The starting design is a 124-residue nanobody set against a DUF1573 domain-containing protein from the Chryseobacterium group. The structures and binding effects described here are computed, and none has been measured.

Target: MKNLLTTLFVLGSVAMLSAQTISFDKTTIDYGKVPYAGPSEKVFTVSNRGDKPLIISKVVASCGCTTPKWSRQPILPGKSAKITVGYDTTIAGEFLKLIEVHSNDPVQGRAALYIKGKIDPKK

Starting nanobody: QVQLQQSGGGLVQAGGSLRLSCAASGRTDDNDVVGWFRQAPGKEREFVGGILWSGGLKTYADSVRGRFTISRDDAKATVYLQMNSLKPEDTAVYYCATNRETRRGGTVIVDYIWGQGTQVTVSS

Backbone model:
């Protein structure tokens, strides 16, 4: 009895009620090969695919070598914003670094982004 | 659809070693990272390390660098976390996770896929 009633309600077009839904243009950005102290900034485009305002509460880098910039202003439904990430290109060698985006998305409230590349040594 | 099945873990004395496995079934995108995360009791989940599905480039959190090694077996679609020199503070539930990007009409949709979790307990 209980399972049948639950099943019927689930089949009755239970759309997820309105919610903010975070989305990205990509989750990994490859700097490629970069000269020592070369261009350091890359941009993730974050979008709200939901129907309520999306708020990014923080963006956490895995090391001090990575500096994120973002806005706390709500991202309205269907709108986008930028998360700009700076990597310290004076650190030679290959890198792979995590950037974690915290938001009010009830499902994907902690999203993992990555940057990678290779910085040439100083001449 | 990618699914992640974890194995390994258990109880080990400090200084010991364990190897965790994260087996993927389904499609794998060569640009995806497999991340390892852990959550100790009463703490937030933290990043441990990650590896690219393709090429094998790795990264580690400072707390495990030099003690943990991530590797990949492409034939088995499996990522491993080799944990050496284990300490009581390494006690946690360990998760593997991956991102999958899907293009749909010019929009990128990201799915976050998590393994079921594996308990690691390190006794003194």
């Amino acid at each position: 009895m209980k399972n049948l009633l639950t099943t019927l309600f689930v089949l009755g077009s239970v759309a997820m009620l309105s919610a903010q839904t975070i989305s990205f243009d990509k989750t990994t950005i490859d700097y490629g090969k970069v000269p020592y102290a070369g261009p350091s900034e890359k941009v993730f485009t974050v979008s709200n695919r939901g129907d309520k305002p999306l708020i990014i509460s923080k963006v956490v880098a895995s090391c001090g070598c990575t500096t994120p910039k973002w806005s706390r202003q709500p991202i309205l439904p269907g709108k986008s914003a930028k998360i700009t990430v700076g990597y310290d290109t004076t650190i030679a060698g290959e890198f792979l670094k995590l950037i974690e985006v915290h938001s009010n998305d009830p499902v994907q409230g902690r999203a993992a982004l990555y940057i990678k590349g290779k910085i040439d040594p100083k001449k | 659809q990618v699914q992640l099945q974890q194995s390994g873990g258990g109880l080990v004395q400090a200084g010991g070693s364990l190897r965790l496995s994260c087996a993927a079934s389904g499609r794998t995108d060569d640009n995806d990272v497999v991340g390892w995360f852990r959550q100790a009791p009463g703490k937030e989940r933290e990043f441990v390390g990650g590896i690219l599905w393709s090429g094998g480039l790795k990264t580690y959190a400072d707390s495990v660098r030099g003690r943990f090694t991530i590797s990949r077996d492409d034939a088995k679609a499996t990522v491993y976390l080799q944990m050496n020199s284990l300490k009581p503070e390494d006690t946690a539930v360990y998760y593997c996770a991956t991102n999958r990007e899907t293009r749909r009409g010019g929009t990128v949709i990201v799915d976050y896929i998590w393994g079921q979790g594996t308990q690691v307990t390190v006794s003194s």

Numbering runs sequentially along each chain rather than by an antibody scheme. The nanobody's CDR2 lies along the target strand E94 to L96, while CDR3 reaches target S23 to T27 and Q108 to A112. In the framework, F47 rests on target L98 and Y114, and E44 forms a salt bridge with target R110. All substitutions are in the binder, and each mutant is compared with the parent sequence, the best design up to that point.

## T59I and N99Y

T59 in CDR2 sits against target L96 and hydrogen-bonds to its backbone, while N99 in CDR3 grazes target T27. Do T59I and N99Y together reduce binding?

Yes, they are predicted to reduce it. No reliable pose emerges. Isoleucine lacks threonine's hydroxyl, which may matter, but either substitution could be responsible.

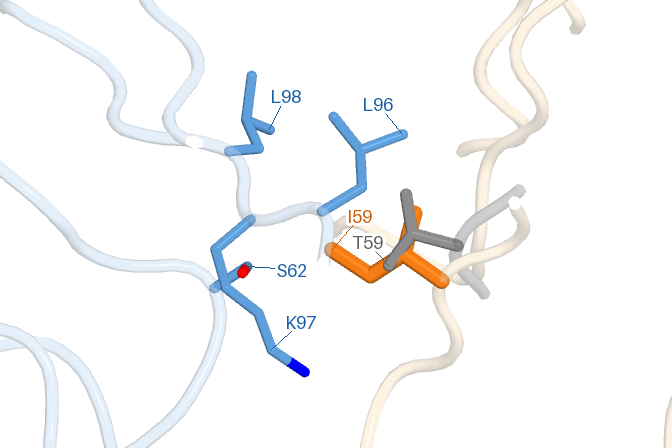
T59I near target S62, L96, K97 and L98, with the old side chain gray, the new one orange and the target's residues blue. The close-ups each come from a single predicted structure, whose polar contacts are dashed; the text goes by what most predictions agree on, which may be fewer bonds.

## V108D

V108 in CDR3 lies against target D25 and makes a backbone hydrogen bond to target S23. Can you tell me whether V108D improves affinity?

No, predicted affinity drops sharply, and the binder finds no convincing placement. A new negative charge beside target D25 is probably repelled.

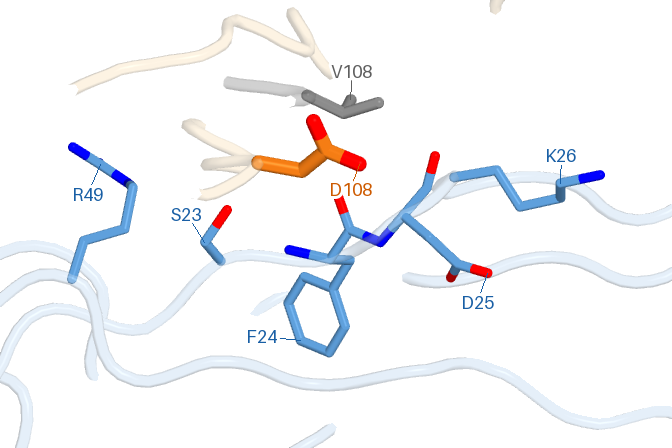
V108D laid onto the parent's pose, near target S23, F24 and D25.

## Y112G

Y112 in CDR3 covers target Q108, A111 and A112. Which word fits binding with Y112G, stronger or weaker?

Much weaker, by prediction. The pose becomes uncertain, presumably because glycine removes the whole aromatic surface and loosens the backbone.

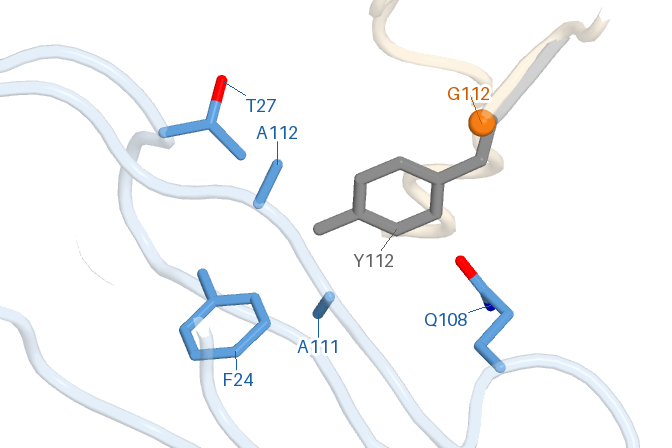
Y112G laid onto the parent's pose, near target Q108, A111 and A112.

## V33I and D111Y

V33 in CDR1 touches target Y114, and D111 in CDR3 has no lasting target contact. Relative to the parent sequence, is the mutant with V33I and D111Y tighter or looser?

Far tighter in the prediction, and it becomes the parent sequence. I33 still meets target Y114, and Y111 finds no stable partner, but the pose shifts. Framework D62 now hydrogen-bonds to the backbone of target S62 and G64 and nestles against C63. Binder E44, L52 and Y112 release target R110, K116 and Q108, respectively. The new seating may explain the gain, though neither substitution can be credited alone.

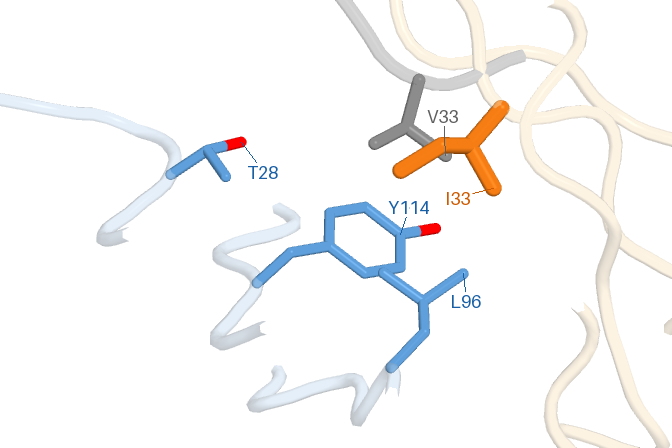
V33I near target T28, L96 and Y114.

## T59P

T59 still holds target L96 through packing and a hydrogen bond. Is T59P bad news for binding?

Yes, predicted binding suffers badly, and no dependable pose remains. Proline has neither a hydroxyl nor a backbone NH to donate, and it may also distort the binder's strand.

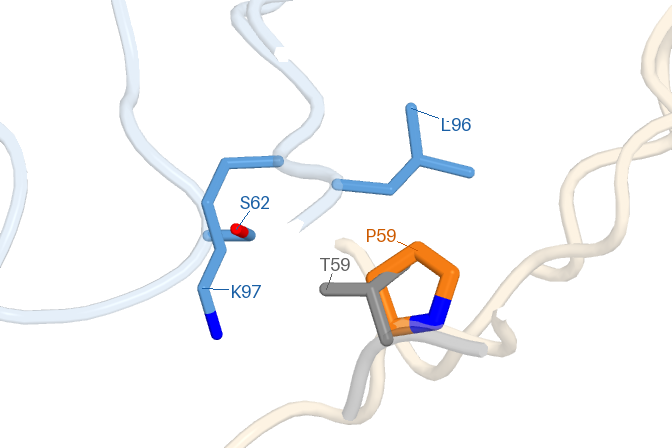
T59P near target S62, L96 and K97.

## L57F

L57 in CDR2 lies across target E94, F95 and L96. Does L57F reduce binding?

Yes, modelled binding falls. F57 keeps target E94 and L96 but trades F95 for K116, and some CDR3 contacts rearrange. The larger, flatter ring may fit this strand less well than leucine.

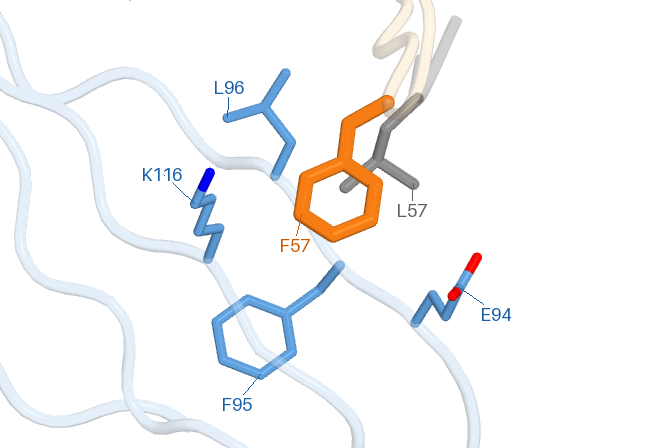
L57F near target E94, F95, L96 and K116.

## K58M

The binder's K58, in CDR2, only brushes target L96. Would you say K58M improves affinity?

No, predicted affinity drops. M58 makes no steady contact, and although I33 gains target L96, D62 loses its backbone bond to target S62. The effect is probably indirect.

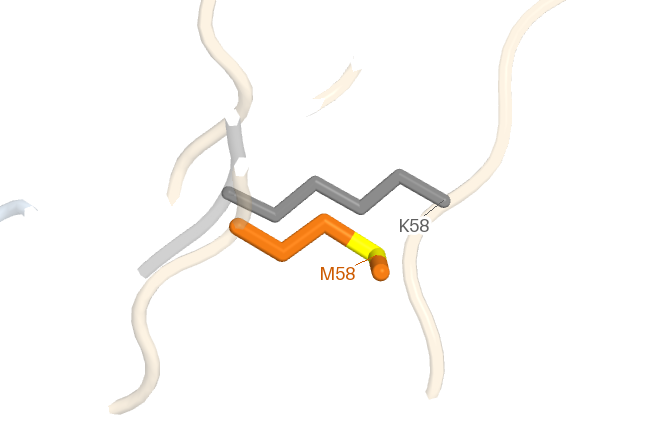
K58M, with no target residue close enough to be drawn.

## Y112V

In the present pose, Y112 hydrogen-bonds to target E100 and leans on E100, R110 and A112. Is binding stronger or weaker with Y112V?

Much weaker, as computed. V112 touches target Q108 instead and makes a backbone hydrogen bond to it. The pose shifts, and D62 lets go of the target loop S62 to G64. Valine seems too short and nonpolar to hold E100.

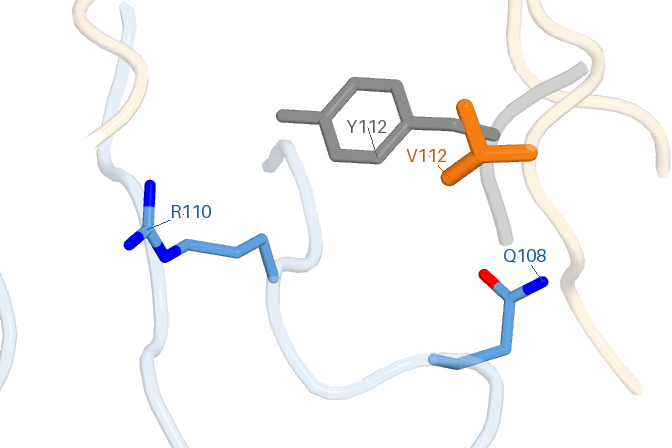
Y112V near target Q108 and R110, with the old binder laid onto the new pose.

## V110L and Y112R

V110 in CDR3 makes a backbone hydrogen bond to target Q108, and Y112 engages target E100, R110 and A112. Do V110L and Y112R make a tighter or a looser binder?

Looser, by prediction. L110 keeps its bond and adds target F24 and T27, while R112 forms a salt bridge with target E100. However, the tyrosine's packing is gone, the pose shifts, and D62 loses target S62 and C63. Pairing charges may replace only part of what the ring supplies, though V110L could also contribute.

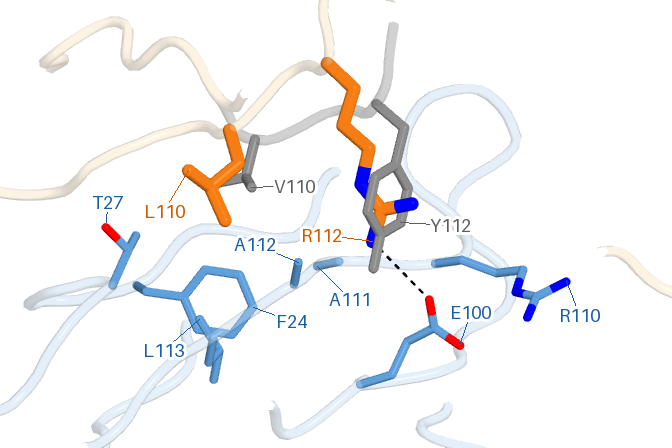
V110L and Y112R near target F24, T27, E100 and R110.

## T28I and Y112F

T28 in CDR1 has no persistent target contact, while Y112 offers its hydroxyl to target E100. Are T28I and Y112F bad news?

Yes, predicted binding suffers greatly. I28 stays out of contact. F112 rests on target R110, A111 and A112 and makes a backbone bond to Q108, but E100 is lost, and a shift in pose frees D62 from the target loop. The missing hydroxyl is the likely cause, although it is not tested alone.

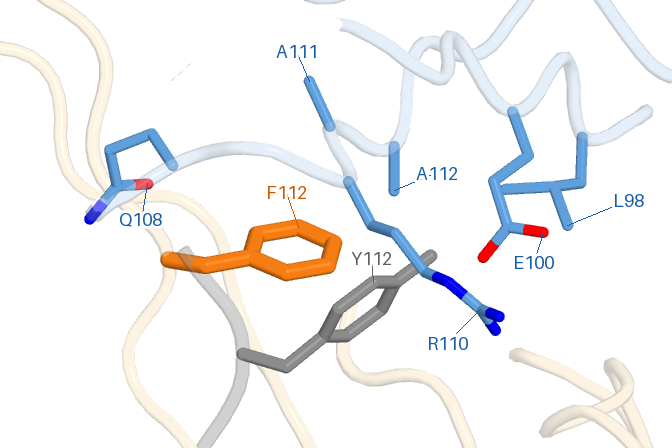
Y112F near target E100, Q108, R110 and A112.

## N99P and Y112F

N99 now skims target A112 and Y114, near where Y112 holds target E100. Do N99P and Y112F reduce binding?

Yes, a large reduction is predicted. P99 has no steady partner, F112 settles as before without target E100, and the pose again shifts at the expense of D62. The repeated pattern points toward the hydroxyl, though proline may do harm of its own.

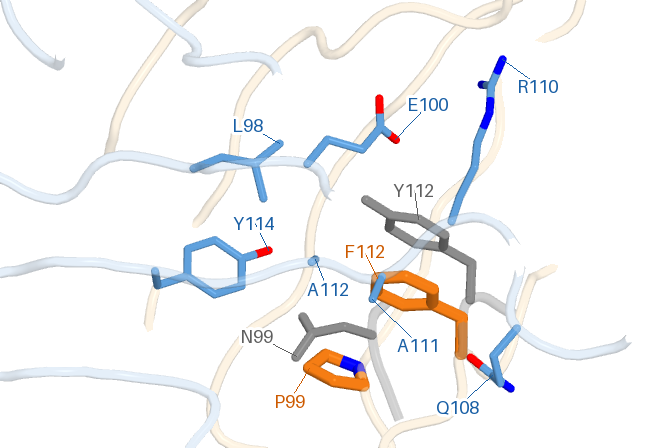
Y112F and N99P near target E100, R110, A112 and Y114.

## L52P and L57F

In CDR2, L52 lightly touches target L96 and K116, and L57 spans target E94 to L96. Can you say whether L52P with L57F improves affinity?

No, computed affinity drops steeply, with no trustworthy pose. L57F alone costs less, so proline probably adds damage by bending CDR2.

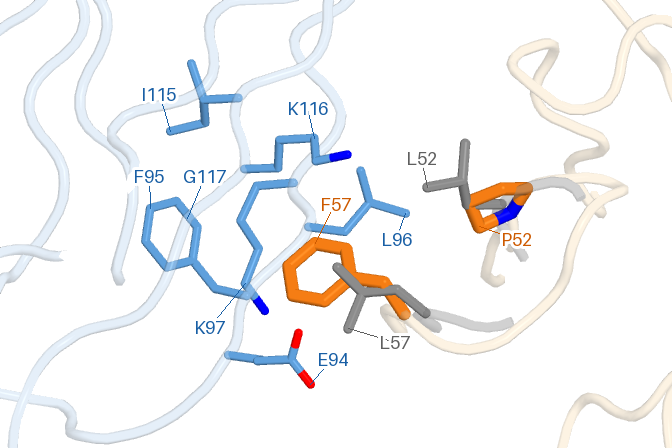
L57F and L52P laid onto the parent's pose, near target E94, F95, L96 and K116.

## T59Y and I109H

T59 bonds to the backbone of target L96, and I109 in CDR3 rests against target Q108. Stronger or weaker with T59Y and I109H?

Much weaker in the model, which yields no settled pose. Tyrosine has a hydroxyl, but probably carries it too far out to replace threonine's. The share due to I109H is unknown.

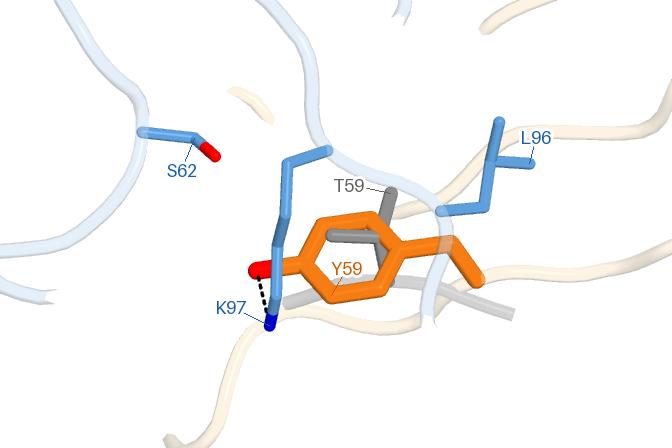
T59Y near target S62, L96 and K97.

## G106Y

G106 in CDR3 just reaches target R49. Is the G106Y mutant tighter or looser than the parent sequence?

Tighter, by prediction, and it becomes the parent sequence. Y106 itself only grazes target D25. Nearby, V108 gains a backbone-to-backbone bond with target F24, and I109 meets target T21. Binder L57, T107 and V110 give up contacts with target F95, R49 and Q108, respectively. Replacing a flexible glycine may help CDR3 settle along the target strand, but the contacts alone do not explain the gain.

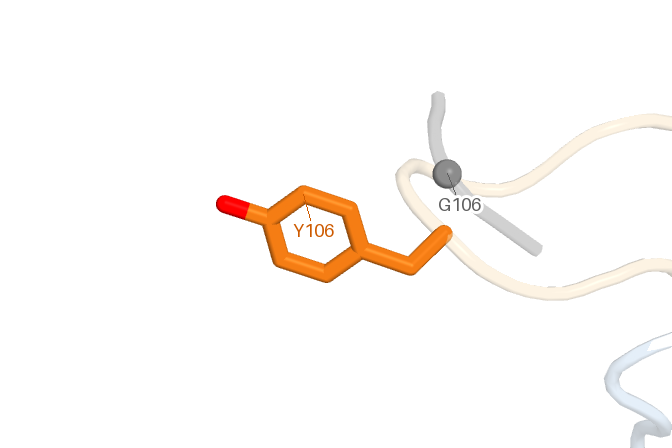
G106Y, with no target residue close enough to be drawn.

## T28I and Y112L

T28 still has no steady partner, and Y112 still engages target E100, R110 and A112. Do T28I and Y112L spell trouble?

Yes, predicted binding suffers heavily. Neither new residue keeps a target contact, and CDR3 loses interactions with target S23, F24 and T27. Leucine offers neither ring nor hydroxyl, which is the likelier cause, although T28I cannot be excluded.

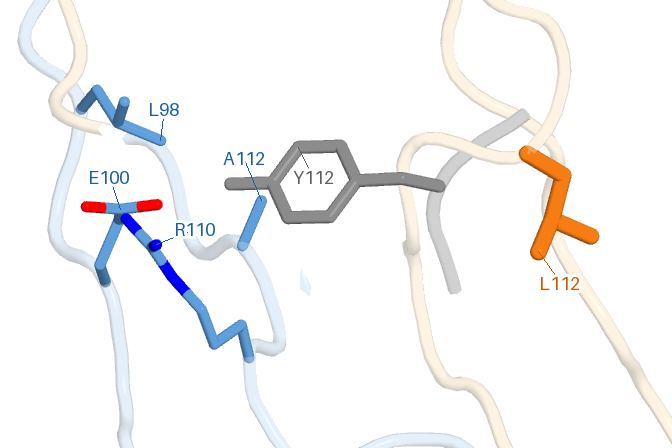
Y112L near target L98, E100, R110 and A112.

## N99T

N99 makes only glancing contact with target A112 and Y114. Does N99T reduce binding?

Yes, and the predicted loss is large. T99 still brushes target A112, and T107 regains target R49, but T107 loses its bond to target S23 and V110 leaves target F24 and A111. Asparagine may support the shape of CDR3 in a way that branched threonine cannot.

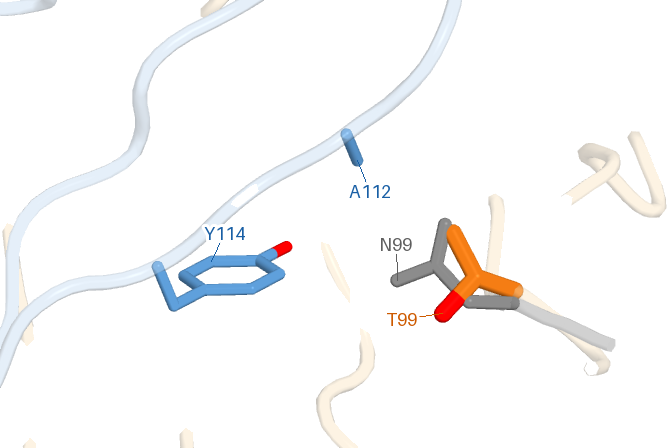
N99T near target A112 and Y114.

## What this target wants

The best design carries V33I, D111Y and G106Y. It is predicted to bind far better than the start, with a confidently modelled interface.

Final nanobody: QVQLQQSGGGLVQAGGSLRLSCAASGRTDDNDIVGWFRQAPGKEREFVGGILWSGGLKTYADSVRGRFTISRDDAKATVYLQMNSLKPEDTAVYYCATNRETRRGYTVIVYYIWGQGTQVTVSS

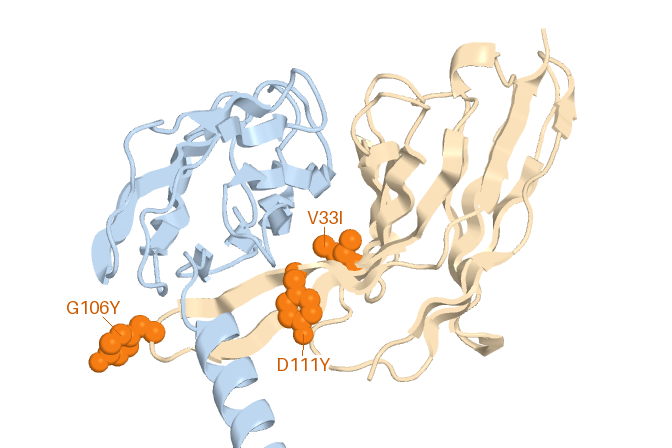
The final complex, with the target pale blue, the binder pale orange and side chains that differ from the start as orange spheres.

The predictions favor tyrosine at binder position 112, with a ring to lie against target R110 and A112 and a hydroxyl for E100. They favor small, polar threonine at 59 for the backbone of target L96, and leucine over phenylalanine at 57. Hydrophobic I33 covers target Y114, F37 and F47 cover target L98, and D62 holds the target loop S62 to G64. Binder residues 107 to 110 run along the target around S23 and F24, where negative charge at 108 is best avoided, probably because of target D25.

The predictions also favor keeping I33 and Y111 as a pair, along with Y106, N99 and the binder's K58. They disfavor the prolines tried in CDR2 and CDR3, and they warn against treating a residue as free to change just because it hardly touches the target.